Q: How does a small protein hold on to a site made largely of strands, where oily side chains sit among serines, acidic residues and backbone groups that need polar partners? The target is a WD40 repeat domain-containing protein from Streptomyces, and the binder is a 72-residue minibinder.

Target sequence: MTTADDGTMVLLDQRGRLSLQRSPTAPRPGGIASLLEDEPGVREHLVEEAVQRGRVTALACASELLISGDPEGAVQVLKWNSGGAKRTSMALHEGAVTDVAVVELAEGGALVYSGSQDGRVRLWATDREPLATAVAERDCAVTALSASLTGAGVALAIGWVDGLVEYSVTGAETSVRHFRPGPAVRALSVLPSGVVLIGTDESLICVEPS

Starting binder: MREPRYVQYPPAPGSRLAVRIRRVGPDTAAVRLRADDGVLDALVLPDLSLVPLSGTEAELRARWRTVPPEEV

Folding the sequences together gives this model.
């Protein structure tokens, strides 16, 4: 089950290749509580099976994009619109992709961030080549990513296996802040308001950075 | 500027917390906190308050507290 407005479904074949297939109408989860249950529709079931087999290690979507990462460090962008679908794959990392995040830009296009066991975060603007230089790098695995467009610019939160969270906002000025809320970071969400939610094995932490 | 706010849900000693987070709006998120002894679903509102959605409200009130953030 896809999240696209036209009911498009995302399918995963036996080789781990993602594809789009139209569905006329798909059931949608009811209520806000259903957003927290990981009960699969057709799309989510097929993706969960691929994750269990180790063929897809990270997944994110936006209105016209599906981003995936694999255990070899490749990142795939699947983009669709009324004129068709396009798939692009790039070998971005030297280790499994552990998380991806996508920010759709108001002027069009999208920013794709990928994090990996290689300790690097890469940036790929979907209408051009990925940046040659990692936007962040440490000597331990990235375990979580989240990004959002805010009033001050693009906010990016990076969580690492040693518990460090790096939060940056890139706009007219660039700011970077660091937090160490606890052990390994397992969940991150940056809201468009700038609020950061951080989940670790020990706590949920909500931060209003300024 | 609002004061930084931390909300902590500590697991029972020797157990772990699993956290899932989903955005539901520009300033609102839904969270699921799973510990060995139960699950809590809640909304995080713009003022960082939690509104329980499912699970037990008694567990939320007994376990949830705020902790000042550490800054870099």
């Amino acid at each position: 089950m896809t999240t696209a407005d036209d009911g498009t479904m995302v399918l995963l074949d036996q080789r781990g290749r993602l594809s789009l297939q139209r569905s006329p109408t798909a059931p949608r989860p009811g209520g806000i509580a259903s957003l927290l249950e990981d009960e699969p529709g057709v799309r989510e079931h097929l993706v969960e099976e691929a994750v269990q087999r180790g063929r897809v290690t990270a997944l994110a979507c936006a209105s016209e994009l599906l981003i995936s990462g694999d255990p070899e460090g490749a990142v795939q962008v699947l983009k669709w619109n009324s004129g068709g679908a396009k798939r692009t794959s790039m070998a971005l990392h030297e280790g499994a992709v552990t998380d991806v995040a996508v920010v759709e830009l108001a002027e069009g296009g999208a920013l794709v961030y990928s994090g990996s066991q290689d300790g690097r975060v890469r940036l790929w603007a979907t209408d051009r080549e990925p940046l040659a230089t990692a936007v962040a790098e440490r000597d331990c695995a990235v375990t979580a990513l989240s990004a959002s467009l805010t009033g001050a610019g693009v906010a990016l939160a990076i969580g690492w296996v040693d518990g460090l969270v790096e939060y940056s906002v890139t706009g007219a000025e660039t700011s970077v802040r660091h937090f160490r809320p606890g052990p390994a970071v397992r969940a991150l969400s940056v809201l468009p308001s700038g609020v950061v939610l951080i989940g670790t094995d020990e706590s949920l932490i909500c931060v209003e950075p300024s | 500027m609002r004061e930084p706010r931390y909300v902590q849900y500590p697991p029972a000693p020797g157990s772990r917390l699993a956290v899932r987070i989903r955005r539901v709006g520009p300033d609102t998120a839904a969270v699921r906190l799973r510990a060995d002894d139960g699950v809590l679903d809640a909304l995080v509102l713009p003022d960082l308050s939690l509104v329980p959605l499912s699970g037990t409200e008694a567990e939320l009130r007994a376990r949830w507290r705020t902790v000042p953030p550490e800054e870099v």

A: It has to cover the nonpolar surface without leaving buried polar groups unpaired. Every structure and binding outcome here comes from computation, and nothing is measured. Each candidate carries substitutions in the binder and is compared with the parent, the best design up to that point.

Q: What comes of changing tyrosine 6 to histidine, alanine 42 to serine and leucine 48 to phenylalanine?

A: The modelled interaction gets weaker. In the parent, Tyr6 on the first strand lies against the target's Ile205 and Val207, Leu48 meets its Val195, Cys206 and Glu208, and Ala42 grazes its Leu36. Added polarity or bulk could disturb that packing, but the candidate has no reliable pose to show which matters.

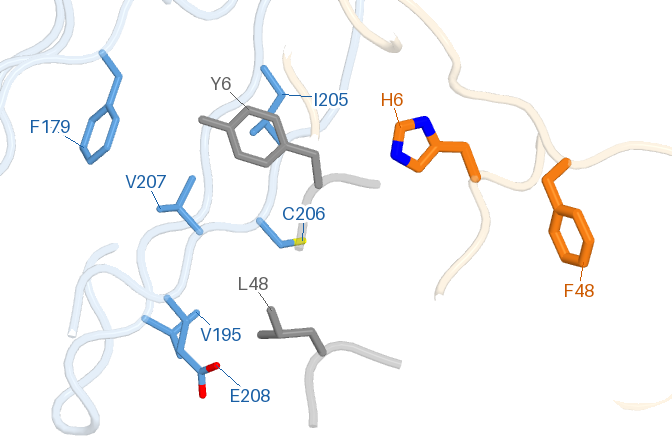
Tyrosine 6 to histidine and leucine 48 to phenylalanine are overlaid on the parent's pose near target Ile205, Cys206 and Val207, with old side chains gray, new ones orange and target residues blue. The close-ups each come from a single predicted structure, whose polar contacts are dashed; only those that persist from model to model count as bonds in the text.

Q: And arginine 2 to valine?

A: Predicted binding is essentially unchanged, so the parent stays. This loop residue gives up a salt bridge to the target's Glu208, and valine only brushes Glu208 and Ser210. Meanwhile the binder's Arg5 gains a backbone hydrogen bond with Glu208, which may compensate.

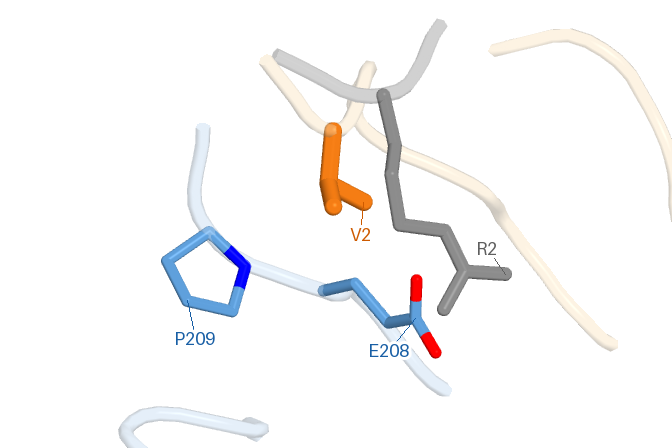
Arginine 2 to valine is shown with target Glu208 and Pro209.

Q: Suppose arginine 2 to methionine comes with valine 19 to methionine and glutamate 71 to tryptophan.

A: That is a large predicted loss. The parent's Val19, on the second strand, rests on the target's Gly199, while Glu71 has no lasting contact. Since valine is tolerated at position 2, losing that salt bridge seems an insufficient explanation. A longer residue might crowd Gly199, but the candidate's placement is too uncertain to tell.

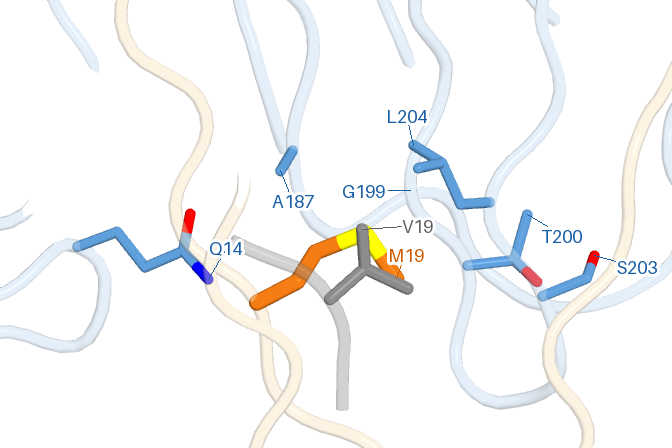
Valine 19 to methionine is shown with target Ala187, Gly199 and Leu204.

Q: What about arginine 20 to methionine with leucine 48 to isoleucine?

A: The pair is predicted to destabilize the complex greatly, and no dependable pose emerges. In the parent, Arg20 lies against the target's Asp38. Methionine removes its charge, while isoleucine moves a branch closer to the backbone where Leu48 meets the target's Val195 and Cys206. Their effects cannot be separated.

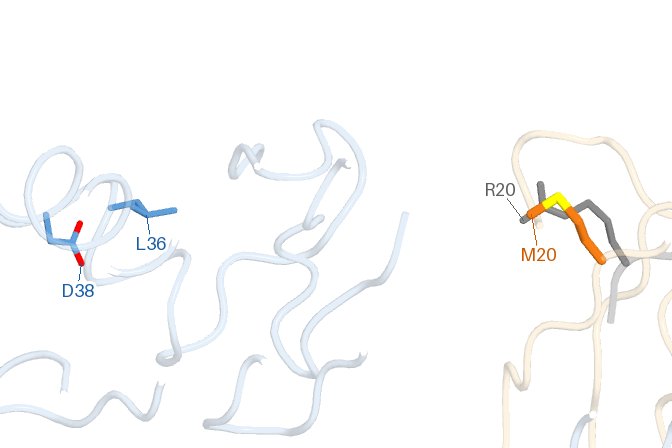
Arginine 20 to methionine is shown with target Leu36 and Asp38.

Q: How do arginine 5 to tryptophan, tyrosine 6 to isoleucine and leucine 17 to tyrosine fare?

A: They bring a predicted loss. The parent's Arg5 only skims the target's Cys206 and Val207, beside the packing made by Tyr6. Leu17, in a loop, bonds backbone to backbone with the target's Asp201 and leans on Glu202 and Ser203. The new shapes may fit poorly, though without a trustworthy pose that is conjecture.

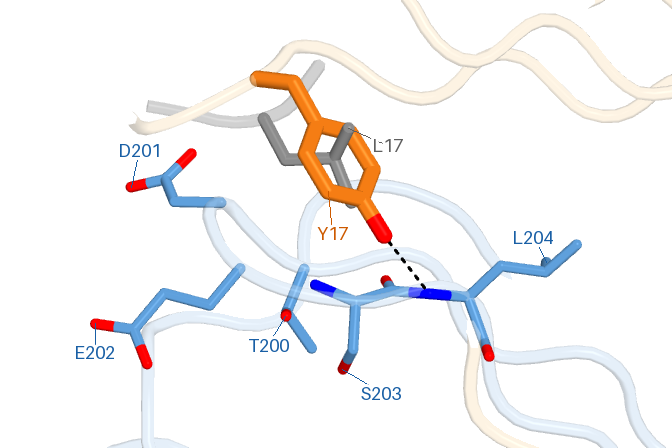
Leucine 17 to tyrosine is shown with target Asp201, Glu202 and Ser203.

Q: Take leucine 17 to isoleucine, arginine 20 to leucine and isoleucine 21 to valine.

A: The modelled interaction gets much weaker. The parent's Ile21 reaches from the second strand to the target's Ala187, Ser189 and Leu197, and the shorter valine could leave a gap. But Leu17 is also reshaped and Arg20 loses its charge, and the candidate cannot be placed with confidence, so the cause stays open.

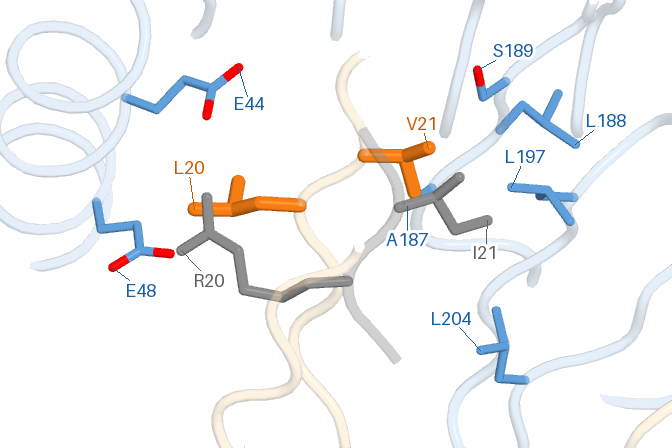
Isoleucine 21 to valine and arginine 20 to leucine are shown with target residues including Ala187, Ser189 and Leu197.

Q: What does glutamine 8 to arginine do?

A: It is predicted to stabilize the complex, and this candidate becomes the parent. Gln8 simply rests on the target's Ser203. Arg8 hydrogen-bonds to Ser203 and the backbone of Pro181, and packs against Ser203 and Ile205. Its length probably lets it cover nonpolar surface while its tip reaches oxygen acceptors.

The pose shifts too. The binder's Arg5 gains a backbone hydrogen bond with the target's Glu208, Tyr9 meets Leu204, and Arg16 meets Asp201.

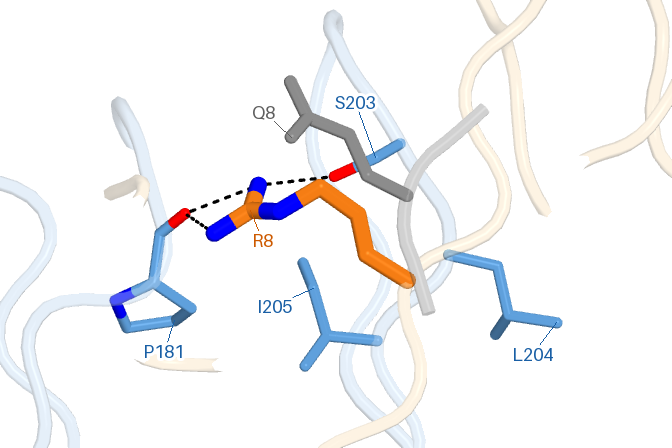
Glutamine 8 to arginine is shown with target Pro181, Ser203 and Ile205.

Q: Next door, what about valine 7 to isoleucine?

A: The result is a predicted loss. Either residue makes the backbone hydrogen bond with the target's Cys206, but the binder's Val44 loses its packing on Cys206, and Arg23 loses a hydrogen bond to the target's Ser148. The extra carbon may nudge the surrounding interface apart.

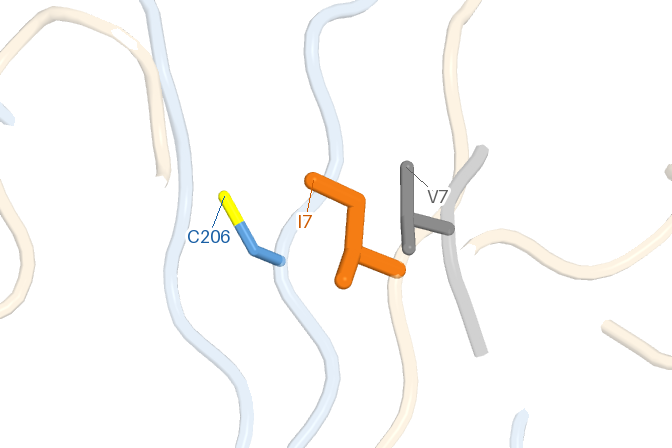
Valine 7 to isoleucine is shown with target Cys206.

Q: And arginine 8 to phenylalanine?

A: The modelled interaction gets weaker. The ring cannot replace arginine's hydrogen bonds to the target's Pro181 and Ser203. The pose moves, with Phe8 packing on the target's Leu204 and pairing with its backbone. Tyr6 takes over from Val7 as the backbone partner of Cys206, and Arg5 loses its backbone bond to Glu208. The strand appears to slip by a residue, suggesting that Arg8 helps set its alignment.

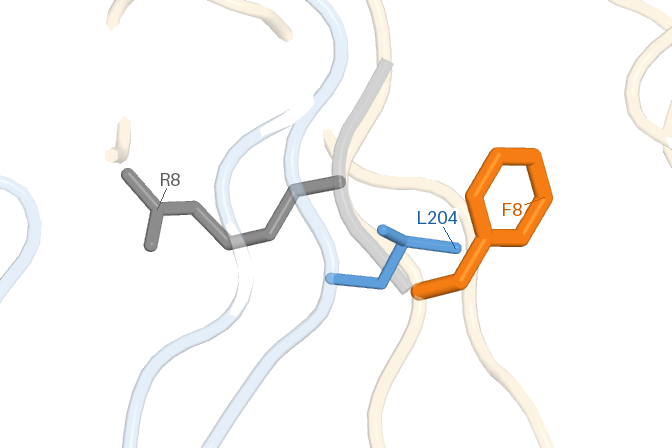
Arginine 8 to phenylalanine is shown with target Leu204, the old binder overlaid on the new pose.

Q: What happens with proline 10 to glutamine plus arginine 20 to glutamate?

A: A large predicted gain follows, and both carry forward into a new parent. Pro10, in a loop, hardly reaches the target's Glu202 and Ser203, whereas Gln10 settles against Ser203. Position 20 has no steady contact in either this candidate or its parent. The binder's Arg23 gains hydrogen bonds to the backbones of the target's Ala147 and Val190, while Arg16 loses its packing and salt bridge with Asp201. Removing proline may let the loop relax, but neither substitution can take the credit alone.

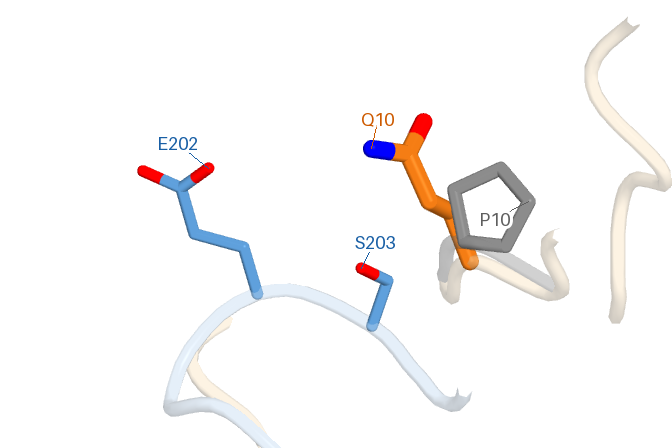
Proline 10 to glutamine is shown with target Glu202 and Ser203.

Q: Consider arginine 5 to phenylalanine, arginine 23 to lysine and leucine 50 to histidine.

A: Together they are predicted to destabilize the complex severely, leaving its arrangement uncertain. The parent's Arg5 has a salt bridge with the target's Glu208, which phenylalanine cannot form. Arg23 bonds to the target's Ala147, Ser148 and Val190 and lies on Leu191, a network that lysine's smaller tip would probably struggle to span. Leu50 has only a glancing contact with the target's Leu204. Any of the substitutions could contribute.

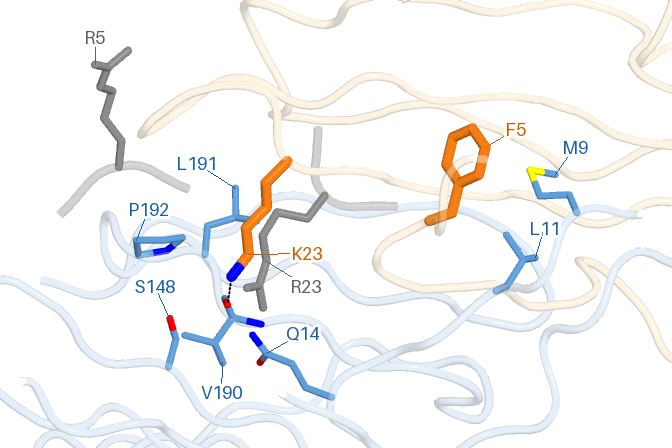
Arginine 23 to lysine and arginine 5 to phenylalanine are shown with target residues including Ser148, Val190 and Leu191.

Q: How about arginine 5 to glutamate with tyrosine 9 to phenylalanine?

A: The predicted loss is large. Glu5 keeps the backbone bond to the target's Glu208, but the salt bridge gives way to like charges that may repel. Phe9 keeps its backbone bond and packing with the target's Leu204 yet loses Cys206. The binder's Val19 and Ala29 also come away from Ala187 and Leu191, respectively. Intact backbone pairing appears insufficient, whichever side chain matters more.

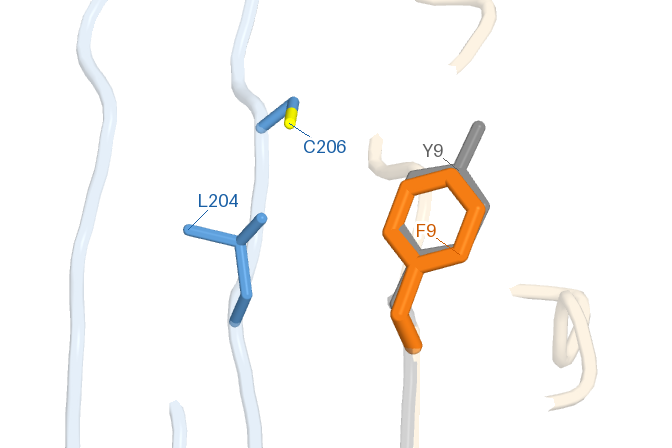
Tyrosine 9 to phenylalanine is shown with target Leu204 and Cys206.

Q: What follows from methionine 1 to proline, threonine 28 to arginine and tryptophan 64 to phenylalanine?

A: The modelled interaction gets stronger, and all three pass into the new parent. Loop positions 1 and 64 have no persistent target contact before or after, and position 28, on the third strand, just grazes the target's Leu191 either way. Gln10 gains a hydrogen bond to the target's Ser203, while the Val19 contact with Ala187 and the Ala29 contact with Leu191 disappear. These contacts do not readily explain the gain.

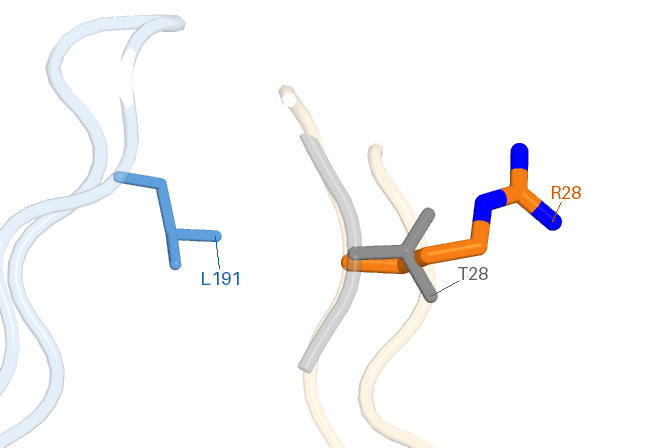
Threonine 28 to arginine is shown with target Leu191.

Q: And arginine 5 to valine with tyrosine 9 to arginine?

A: These are predicted to destabilize the complex. Val5 lies on the target's Ile205 instead of bonding with Glu208, and Arg9 keeps none of tyrosine's hold on Leu204 and Cys206. In the shifted pose, the binder's Arg2 pairs with Glu208, and Glu3 forms a salt bridge with the target's Arg177, but Val7 loses its backbone bond to Cys206. The new contacts apparently cannot make up for the displaced strand.

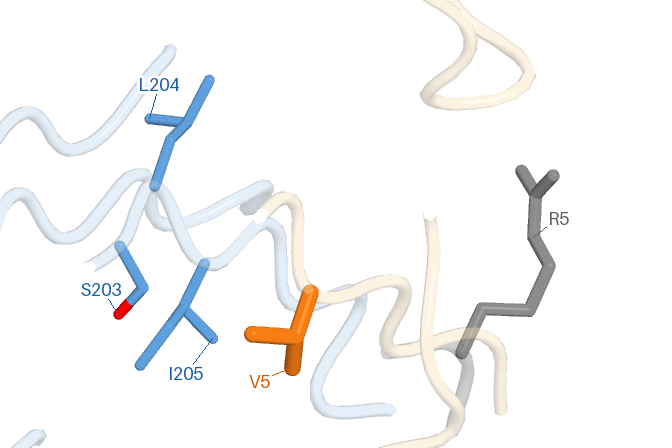
Arginine 5 to valine is shown with target Ser203, Leu204 and Ile205, the old binder overlaid on the new pose.

Q: What about proline 26 to glutamate with arginine 28 to threonine?

A: Predicted binding holds about level, and the parent is kept. Like proline, Glu26 packs on the target's Pro192 and hydrogen-bonds to Ser193 through its backbone, which likely explains this loop's tolerance. Thr28 still only brushes the target's Leu191, hinting that Arg28 is not essential to the earlier gain.

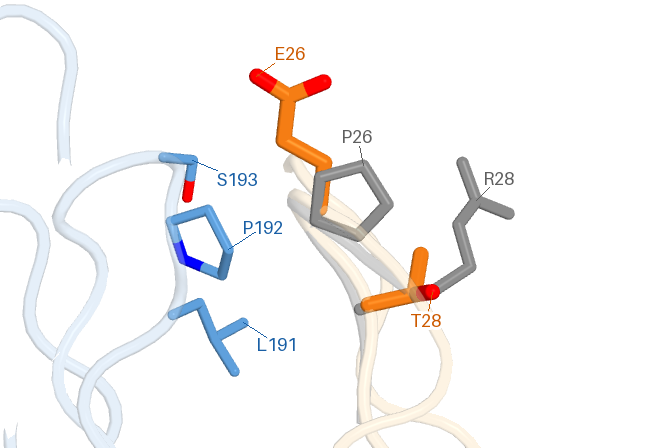
Proline 26 to glutamate and arginine 28 to threonine are shown with target Leu191, Pro192 and Ser193.

Q: How do leucine 17 to lysine and valine 31 to isoleucine fare?

A: The modelled interaction gets far weaker. Lys17 lies against the target's Asp201 and Glu202 but forms no salt bridge, and leucine's backbone bond to Asp201 and packing on Ser203 are gone. Ile31 still meets the target's Leu204, though the binder's Leu33 no longer does. Gln10 loses its hydrogen bond to Ser203, and Arg23 its bond to Val190. Either substitution may disturb the fit more than a nearby opposite charge can repay.

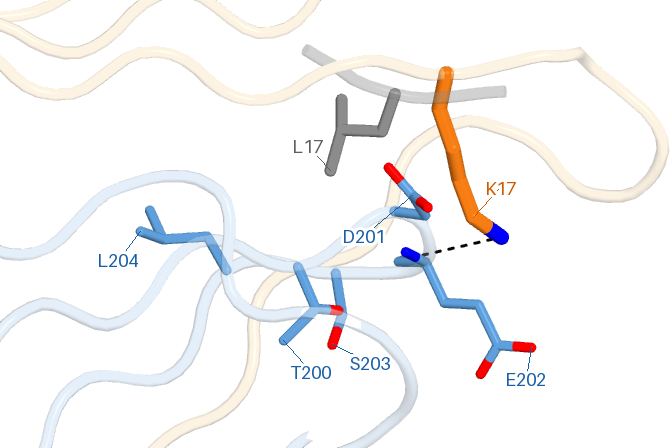
Leucine 17 to lysine is shown with target Asp201, Glu202 and Ser203.

Q: Which design is best overall?

A: It is the one carrying Pro1, Arg8, Gln10, Glu20, Arg28 and Phe64. It has a confidently modelled interface and a large predicted gain over the start.

Final binder: PREPRYVRYQPAPGSRLAVEIRRVGPDRAAVRLRADDGVLDALVLPDLSLVPLSGTEAELRARFRTVPPEEV

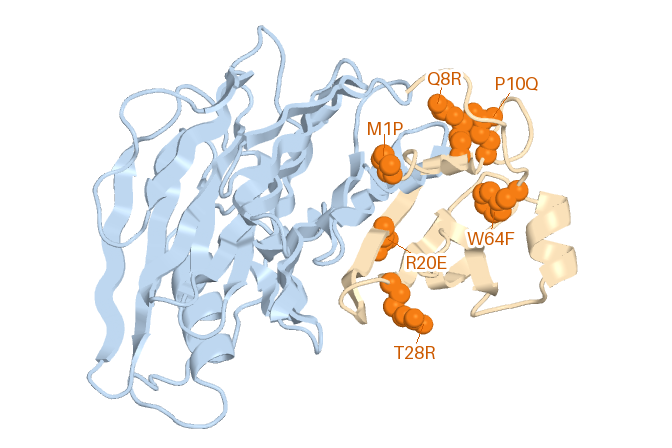
The whole final complex is shown with the target pale blue, the binder pale orange and side chains that differ from the start as orange spheres.

Q: So what does this target want from a binder?

A: The predictions favor a strand whose residues 5, 7 and 9 pair with the backbones of the target's Glu208, Cys206 and Leu204. The clearest side-chain preferences, from single substitutions, are arginine at 8, reaching the target's Pro181 backbone, and a compact valine at 7.

Evidence from combined substitutions is less direct. It favors arginine at 5 for the target's Glu208, tyrosine at 9 over Leu204 and Cys206, glutamine at 10 by Ser203 together with glutamate at 20, and arginine at 23 for Ala147, Ser148 and Val190. The binder's Tyr6, Leu17, Val19, Ile21, Val31 and Leu48 supply largely nonpolar packing, while positions 2, 26 and 28 appear more forgiving.

The predictions argue against shifting the first strand's alignment, putting an acid opposite Glu208, or assuming that similar hydrophobic residues are interchangeable. Even one extra carbon at position 7 brings a predicted loss.